Designing a minibinder for an archaeal Roadblock/LAMTOR2 domain protein

The surface we are looking at belongs to an archaeal Roadblock/LAMTOR2 domain-containing protein. It consists of a largely hydrophobic helical face, an exposed β-strand edge beside it, and the loop that joins them. Our 78-residue binder starts with its helix against that face and its first strand along that edge.

Target sequence: MLLRGRWRGAADAGATDGAPATDWMRASFFPADGFRWPMRQQVLEEFAAAEGVVWAGILSREGFIHEAAGADSSNLEGVGSLAPAMLDAADALSSASERGTTTRVTALGTAGTLVCERLAPDWHLLVRLEPGANLGLLRITLSGCCDRLRELL

Starting binder: MEEEKPPKPITIIVETKDGEYLVLMEVDKGGKIESYKVYYDRKKRPIRSSSKPIPKKMMEELKRVLRIALAMLKELEE

Folding the sequences together gives this model.
């Protein structure tokens, strides 16, 4: 039950005389799947606006793009098609080193940095960062983004 | 064509519930893998410089990770 700020008004007051009215208001403001999509897009756009982020996308386990934010996301499809294989290969490597399953892979190259995050068994986050982006700061921001997205899947 | 420059390193960081480990590789401009350094950290801590030989059983999985990472990073160039 999250209320951002306080609402007041004559129209609202007319329906607020009982606990059922409060339940009705909460139910009215948070429809199931339709509400989560706009909230996920907003979370993604907020992250993509951070310094050093080029784009971010939420992908299915198969690599299909479901949501995307950021500038110049023309290479998201090509990179995204490889993301499931990357996470699977990283899982095999982690298992061979007895470190369990992989939650995130970061690849740093000269043209930029890519991050593959396992949000859930069927959902991945793929992020492109500019070359030389501040990974220390962005890891914190990225972790916050992932936590928020997991609540909205 | 001869390439005498040392290859640029590619850094791959893998995170698990048990911590993270860093894979440092040197790759020539043709994309070939020349050397590997694998740093293990049991927990999420800054990884200090140290290198250990890559166990044989891990080499094939490492090559697969590297090949896919290079393909993904190459997409950024186009």
């Amino acid at each position: 039950m999250l209320l951002r700020g306080r609402w007041r008004g004559a129209a609202d007051a007319g329906a607020t005389d009982g606990a059922p009215a409060t339940d009705w208001m909460r139910a009215s403001f948070f429809p199931a799947d339709g509400f989560r999509w706009p909230m996920r897009q907003q979370v993604l756009e907020e992250f993509a606006a951070a310094e050093g982020v080029v784009w971010a996308g939420i992908l299915s386990r198969e690599g299909f793009i479901h949501e995307a934010a950021g500038a110049d996301s023309s290479n998201l499809e090509g990179v995204g098609s490889l993301a499931p294989a990357m996470l699977d290969a990283a899982d095999a490597l982690s298992s061979a080193s007895e470190r369990g399953t992989t939650t995130r892979v970061t690849a740093l190259g000269t043209a930029g940095t890519l991050v593959c995050e396992r949000l859930a068994p069927d959902w991945h986050l793929l992020v492109r960062l500019e070359p030389g982006a501040n990974l220390g700061l962005l890891r914190i921001t990225l972790s916050g983004c992932c936590d928020r997205l997991r609540e909205l899947l | 064509m001869e390439e005498e420059k040392p290859p640029k390193p590619i850094t791959i960081i893998v995170e698990t519930k048990d911590g993270e480990y860093l894979v440092l590789m040197e790759v020539d401009k043709g994309g070939k893998i020349e050397s590997y350094k694998v740093y293990y950290d049991r927990k999420k801590r800054p990884i200090r410089s140290s290198s250990k030989p890559i166990p044989k059983k891990m080499m094939e999985e490492l090559k697969r990770v590297l090949r896919i990472a290079l393909a993904m990073l190459k997409e950024l160039e186009e």

Every structure and binding outcome here comes from computation, with nothing measured in the laboratory. Each step makes substitutions in the template, the best binder so far, and is compared with it.

1. Thr16→Tyr is predicted to improve binding, and becomes part of the template. The threonine, on the first strand, hydrogen-bonds to the backbone of target Arg99, whereas the tyrosine only grazes target Leu108. Any benefit is probably indirect, because the binder moves. Its original strand pairing, Thr11 with target Leu108 and Ile13 with target Thr106, gives way to an alternative in which Ile12 bonds to target Arg104.

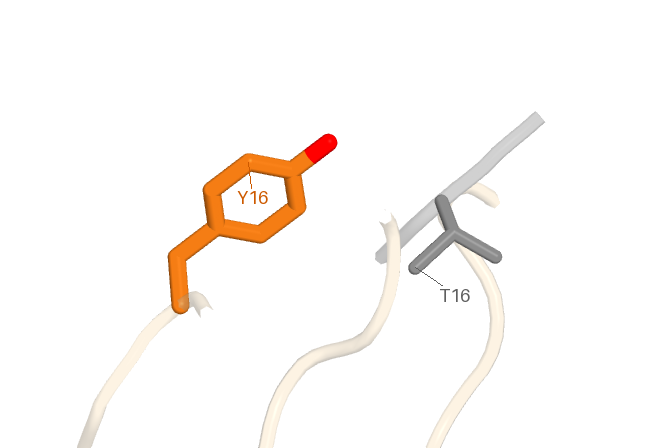
Thr16→Tyr, with the old binder overlaid on the new pose, the old side chain gray and the new orange; target residues, blue in close-ups, are too distant to appear. Each close-up shows one of several predicted models, with close polar atoms joined by dashes; some don't hold up in repeat predictions, and the text doesn't count them.

2. Lys17→Asp is predicted to impair binding. This loop position has no steady target contact as lysine, while aspartate hydrogen-bonds to target Thr101. The original pairing also returns, so the local gain may not repay the contacts lost along the strand.

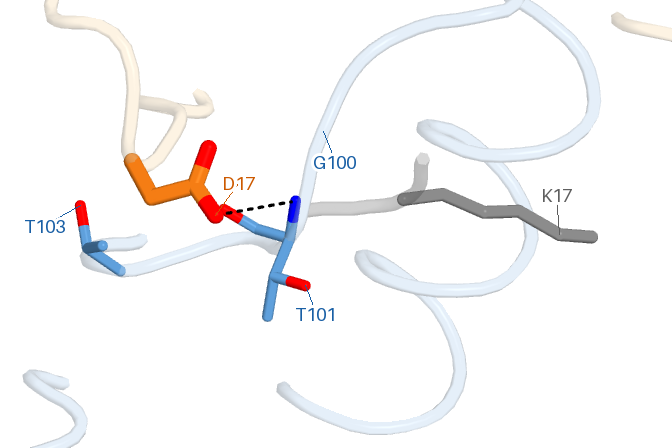
Lys17→Asp beside target Gly100, Thr101 and Thr103.

3. Together, Glu15→Lys and Ile47→Leu are predicted to be deleterious. Strand residue 15 leaves target Leu108 and forms backbone bonds with target Thr103 and Arg104 in the original pairing. That puts two positive side chains close together, a possible cost. Loop residue 47 has no steady contact either way.

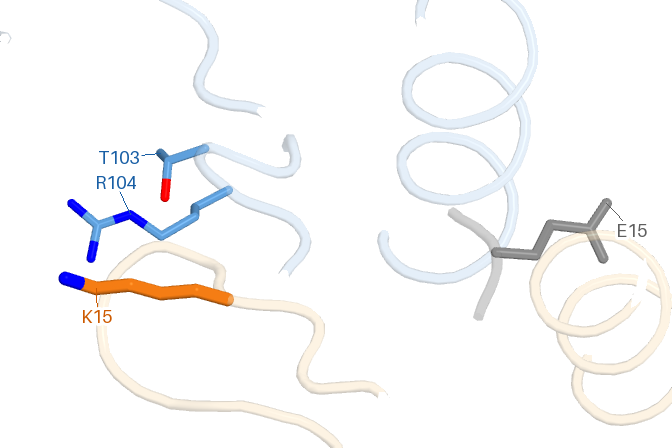
Glu15→Lys with target Thr103 and Arg104.

4. Val14→Leu is predicted to destabilize the complex greatly. The pose holds, as do this residue's backbone bonds to target Thr106 and Leu108, but its packing against target Ala107 disappears. In the alternative pairing, the site seems to suit compact, β-branched valine better.

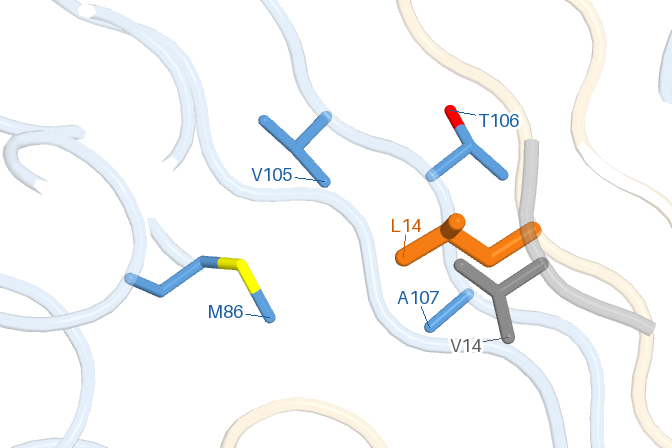
Val14→Leu among target Met86, Val105, Thr106 and Ala107.

5. Tyr40→Asp is predicted to be neutral, so the template stays. On the third strand, a tyrosine without steady contact becomes an aspartate that forms a salt bridge with target Arg99. The original pairing returns too, and the gains and losses may cancel.

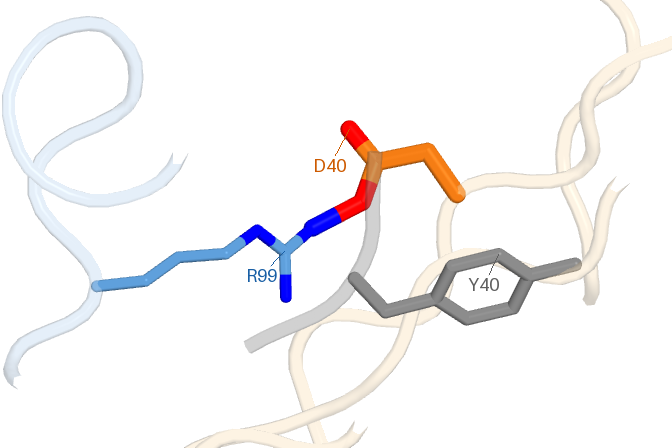
Tyr40→Asp next to target Arg99.

6. Combining Ile12→Val, Asp41→Ser and Met72→Glu is predicted to impair binding severely. The pose shifts, and the shorter residue 12 loses its hold on target Ala90 and Leu93. On the helix, Glu72 reaches target Arg128 but gives up methionine's contacts with target Ala83 and Met86. A charge on this hydrophobic patch is plausibly costly, though we cannot separate the effects. Loop residue 41 stays off the interface.

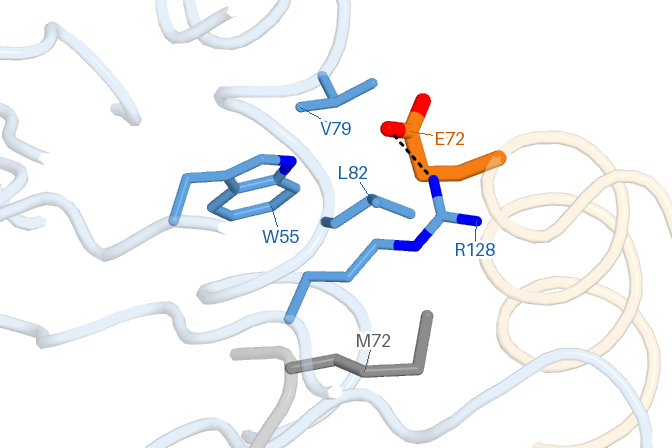
Met72→Glu near target Val79, Leu82 and Arg128.

7. With Glu15→Lys, Leu62→Phe and Leu73→Ser, the change is predicted to be deleterious. Lys15 again approaches target Arg104 in the original pairing, and Phe62 keeps leucine's contact with target Leu93. Further along the helix, Leu73 covers target Ala107, Leu108, Gly109 and Leu114, while small, polar serine merely brushes target Ala111. That lost packing is a likely contributor.

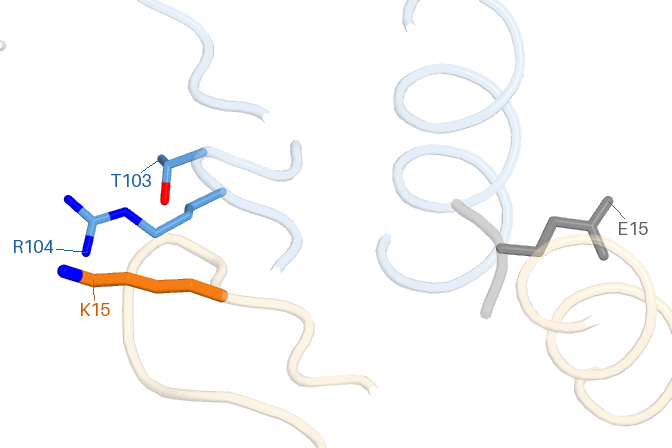
Glu15→Lys alongside target Thr103 and Arg104.

8. The pair Lys43→Glu and Glu61→Ala is predicted to stabilize the complex, and both enter the template. Loop residue 43 has no steady contact before or after. Helix residue 61 loses target Ala92 but keeps Leu93. Removing a carboxylate from these nonpolar neighbors may help, although neither substitution is tested alone.

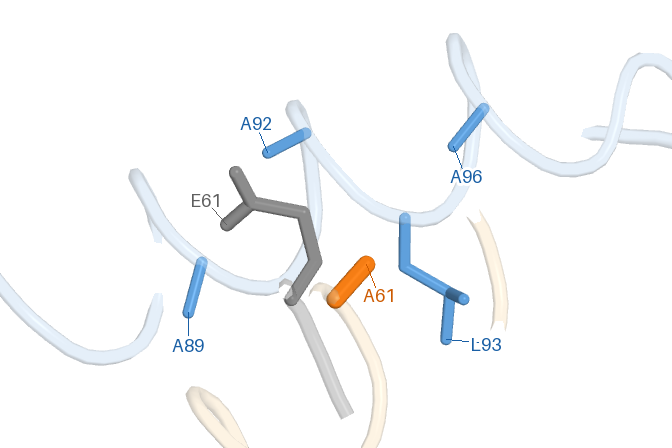
Glu61→Ala facing target Ala89, Ala92, Leu93 and Ala96.

9. Val14→Leu with Met25→Gly is predicted to be strongly deleterious. The original pairing returns, with Leu14 against target Ala90 and Thr102. On the second strand, glycine loses methionine's packing on target Leu93, and its flexibility may also loosen the binder's sheet.

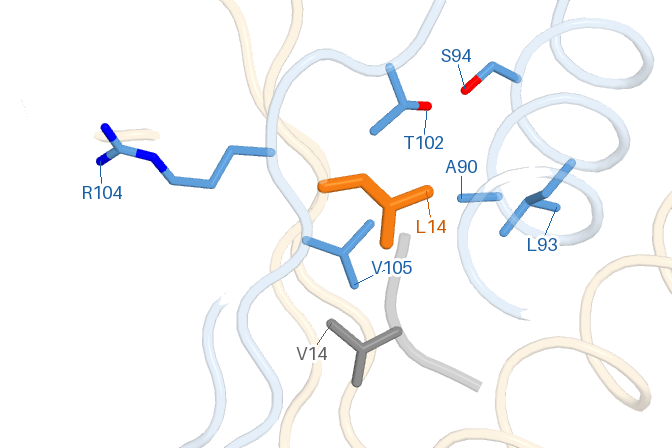
Val14→Leu with nearby target residues including Ala90, Leu93 and Thr102.

10. Making Ile12→Val and Ala61→Lys is predicted to impair binding. Valine keeps the backbone bonds to target Arg104 and Thr106 but no longer reaches target Leu93. Lysine regains target Ala92, while bringing a charge back to that nonpolar spot. Either could be responsible.

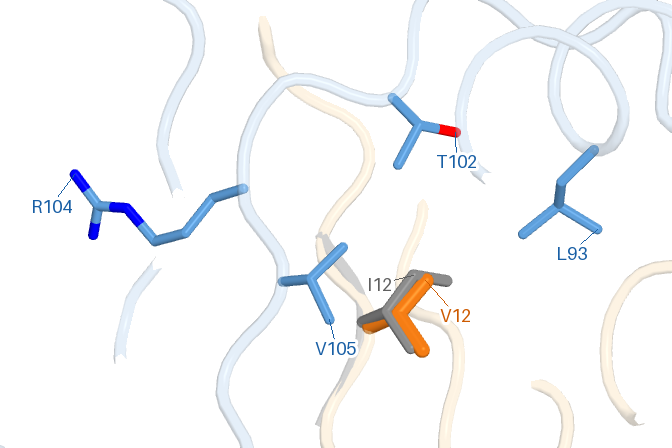
Ile12→Val near target Leu93, Arg104 and Val105.

11. Tyr36→Phe plus Lys74→Asp is predicted to destabilize the complex markedly. Tyr36, on the third strand, packs and hydrogen-bonds with target Arg99. Phenylalanine lacks the hydroxyl, and both contacts vanish as the pose shifts. Residue 74 has no steady target contact, but aspartate is a poor helix former and could matter too.

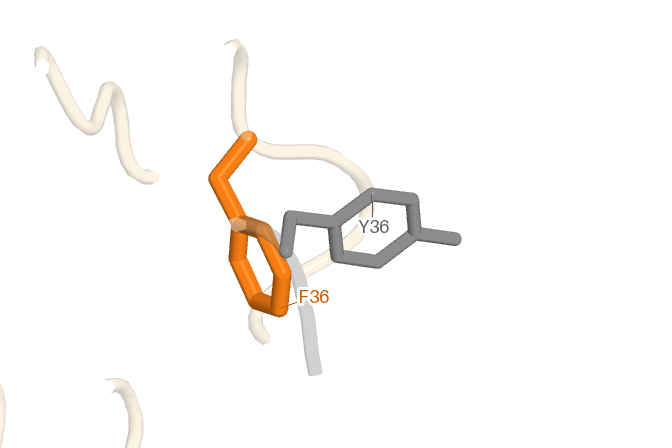
Tyr36→Phe, with no target residue near enough to draw.

12. Jointly, Val27→Ala and Val65→Ile are predicted to be deleterious. Residue 27, on the second strand, still touches target Arg99, and helix residue 65 adds target Leu93 to its contacts with Met86 and Ala89. Binder Lys8 loses a backbone bond to target Thr101, but the contacts offer no clear explanation.

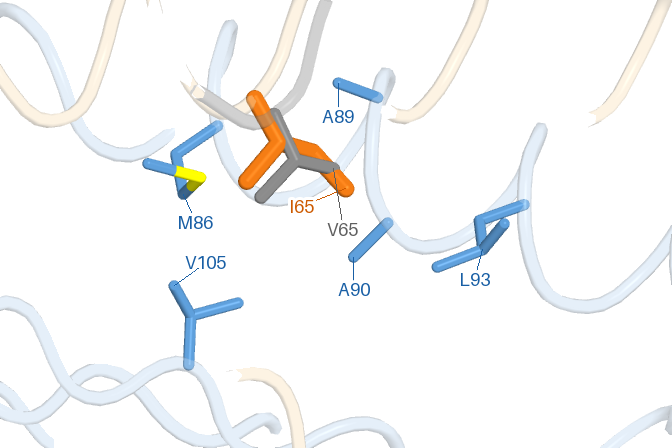
Val65→Ile against target Met86, Ala89 and Leu93.

13. The combination of Glu34→Asp, Met72→Ile and Leu73→Phe is predicted to impair binding sharply. Strand residue 34 loses a faint contact with target Arg99, and the pose shifts. Target Leu114 passes from binder residue 73 to 72. Both remain hydrophobic, so shape may matter here: a branched side chain and a rigid ring need not fit where methionine and leucine do.

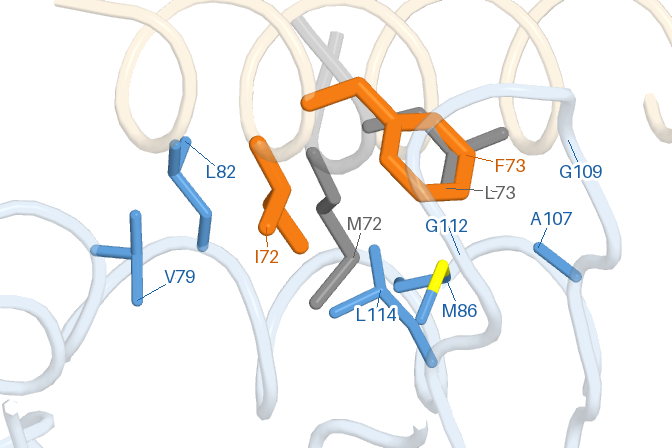
Met72→Ile and Leu73→Phe near target Val79, Leu82, Met86, Ala107 and Leu114.

14. Val14→Leu, Glu15→Lys and Arg48→Tyr together are predicted to improve binding, and all three are carried forward. The original pairing returns, and residue 14 trades target Ala107 for a hydrophobic cluster of Ala90, Leu93 and Val105. Lys15 bonds to the backbone of target Thr103 and Arg104 despite the like charge, and loop residue 48 remains without steady contact. Leu14 and Lys15 have each appeared in designs that fared worse, so context probably decides their value, and no single substitution can claim the gain.

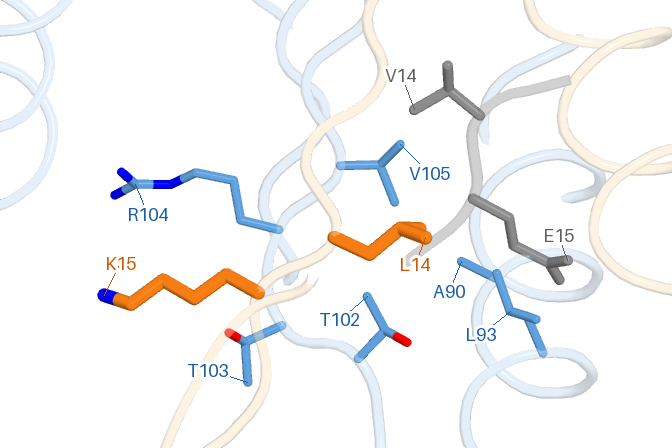
Val14→Leu and Glu15→Lys with target Ala90, Leu93, Thr103, Arg104 and Val105.

15. Lys17→Asp, Met58→Ile and Val65→Leu are predicted to leave binding about the same, and are not kept. Residue 17 only skims the target in either form. On the helix, residue 58 loses target Leu93, while residue 65 gains target Met86 and Ala90, perhaps an even exchange of hydrophobic packing.

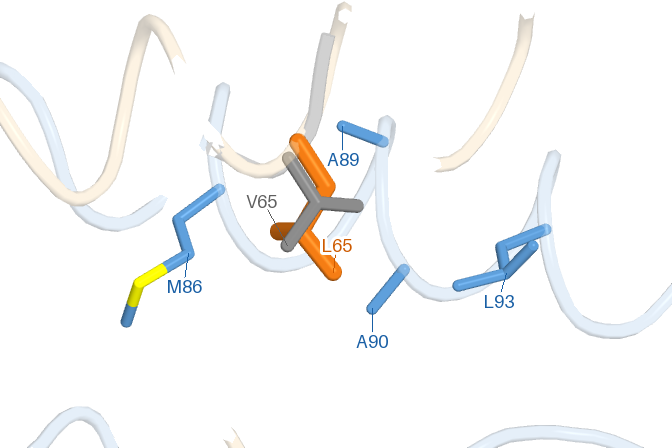
Val65→Leu beside target Met86, Ala89, Ala90 and Leu93.

16. Tyr16→Leu with Tyr40→Asp is predicted to be neutral, leaving the template unchanged. In this pose both tyrosines pack and hydrogen-bond with target Arg99. Leu16 preserves packing and Asp40 supplies a salt bridge, suggesting that this arginine accepts different kinds of partner.

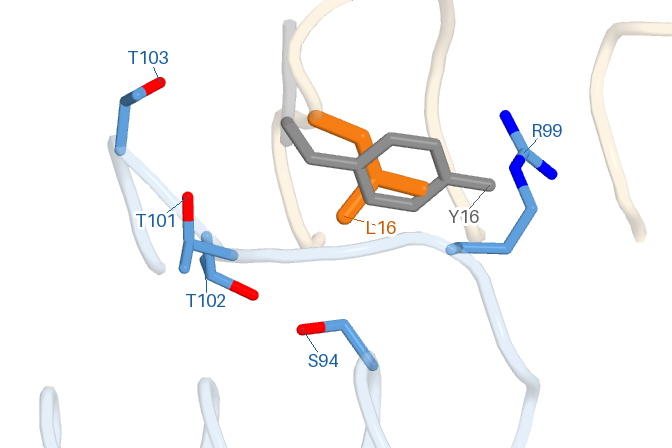
Tyr16→Leu near target Arg99, Thr101 and Thr102.

The best design is therefore the one from step 14. It carries Val14→Leu, Glu15→Lys, Thr16→Tyr, Lys43→Glu, Arg48→Tyr and Glu61→Ala, and is predicted to bind far better than the start, with a confidently modelled interface.

Final binder: MEEEKPPKPITIILKYKDGEYLVLMEVDKGGKIESYKVYYDREKRPIYSSSKPIPKKMMEALKRVLRIALAMLKELEE

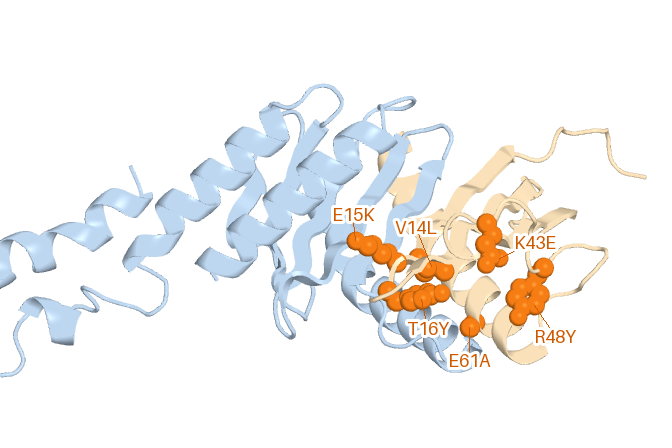
The final complex, with the target pale blue, the binder pale orange and the substituted side chains as orange spheres.

So what does this target want? The predictions favor a strand whose backbone pairs binder residues 11, 13 and 15 with target Leu108, Thr106 and Thr103/Arg104. In that arrangement, leucine at binder position 14 fills the space by target Ala90, Leu93 and Val105. Target Arg99 takes hydrogen-bonding tyrosines at binder positions 16, 21 and 40, though leucine at 16 with aspartate at 40 does about as well, and binder Glu20 pairs with target Arg139.

Along the binder's helix, the predictions favor nonpolar side chains: Met58 and a small Ala61 at target Leu93, Val65 and Ile68 over target Ala85 to Ala89, Met72 on target Val79, Leu82 and Met86, and Leu73 and Leu76 around target Leu114. On the evidence of combined substitutions, they argue against charge at binder positions 61 and 72, glycine at 25, and replacing Met72 or Leu73 even with other hydrophobic residues. Be wary, too, of judging a substitution by one new contact, since the whole strand can change partners.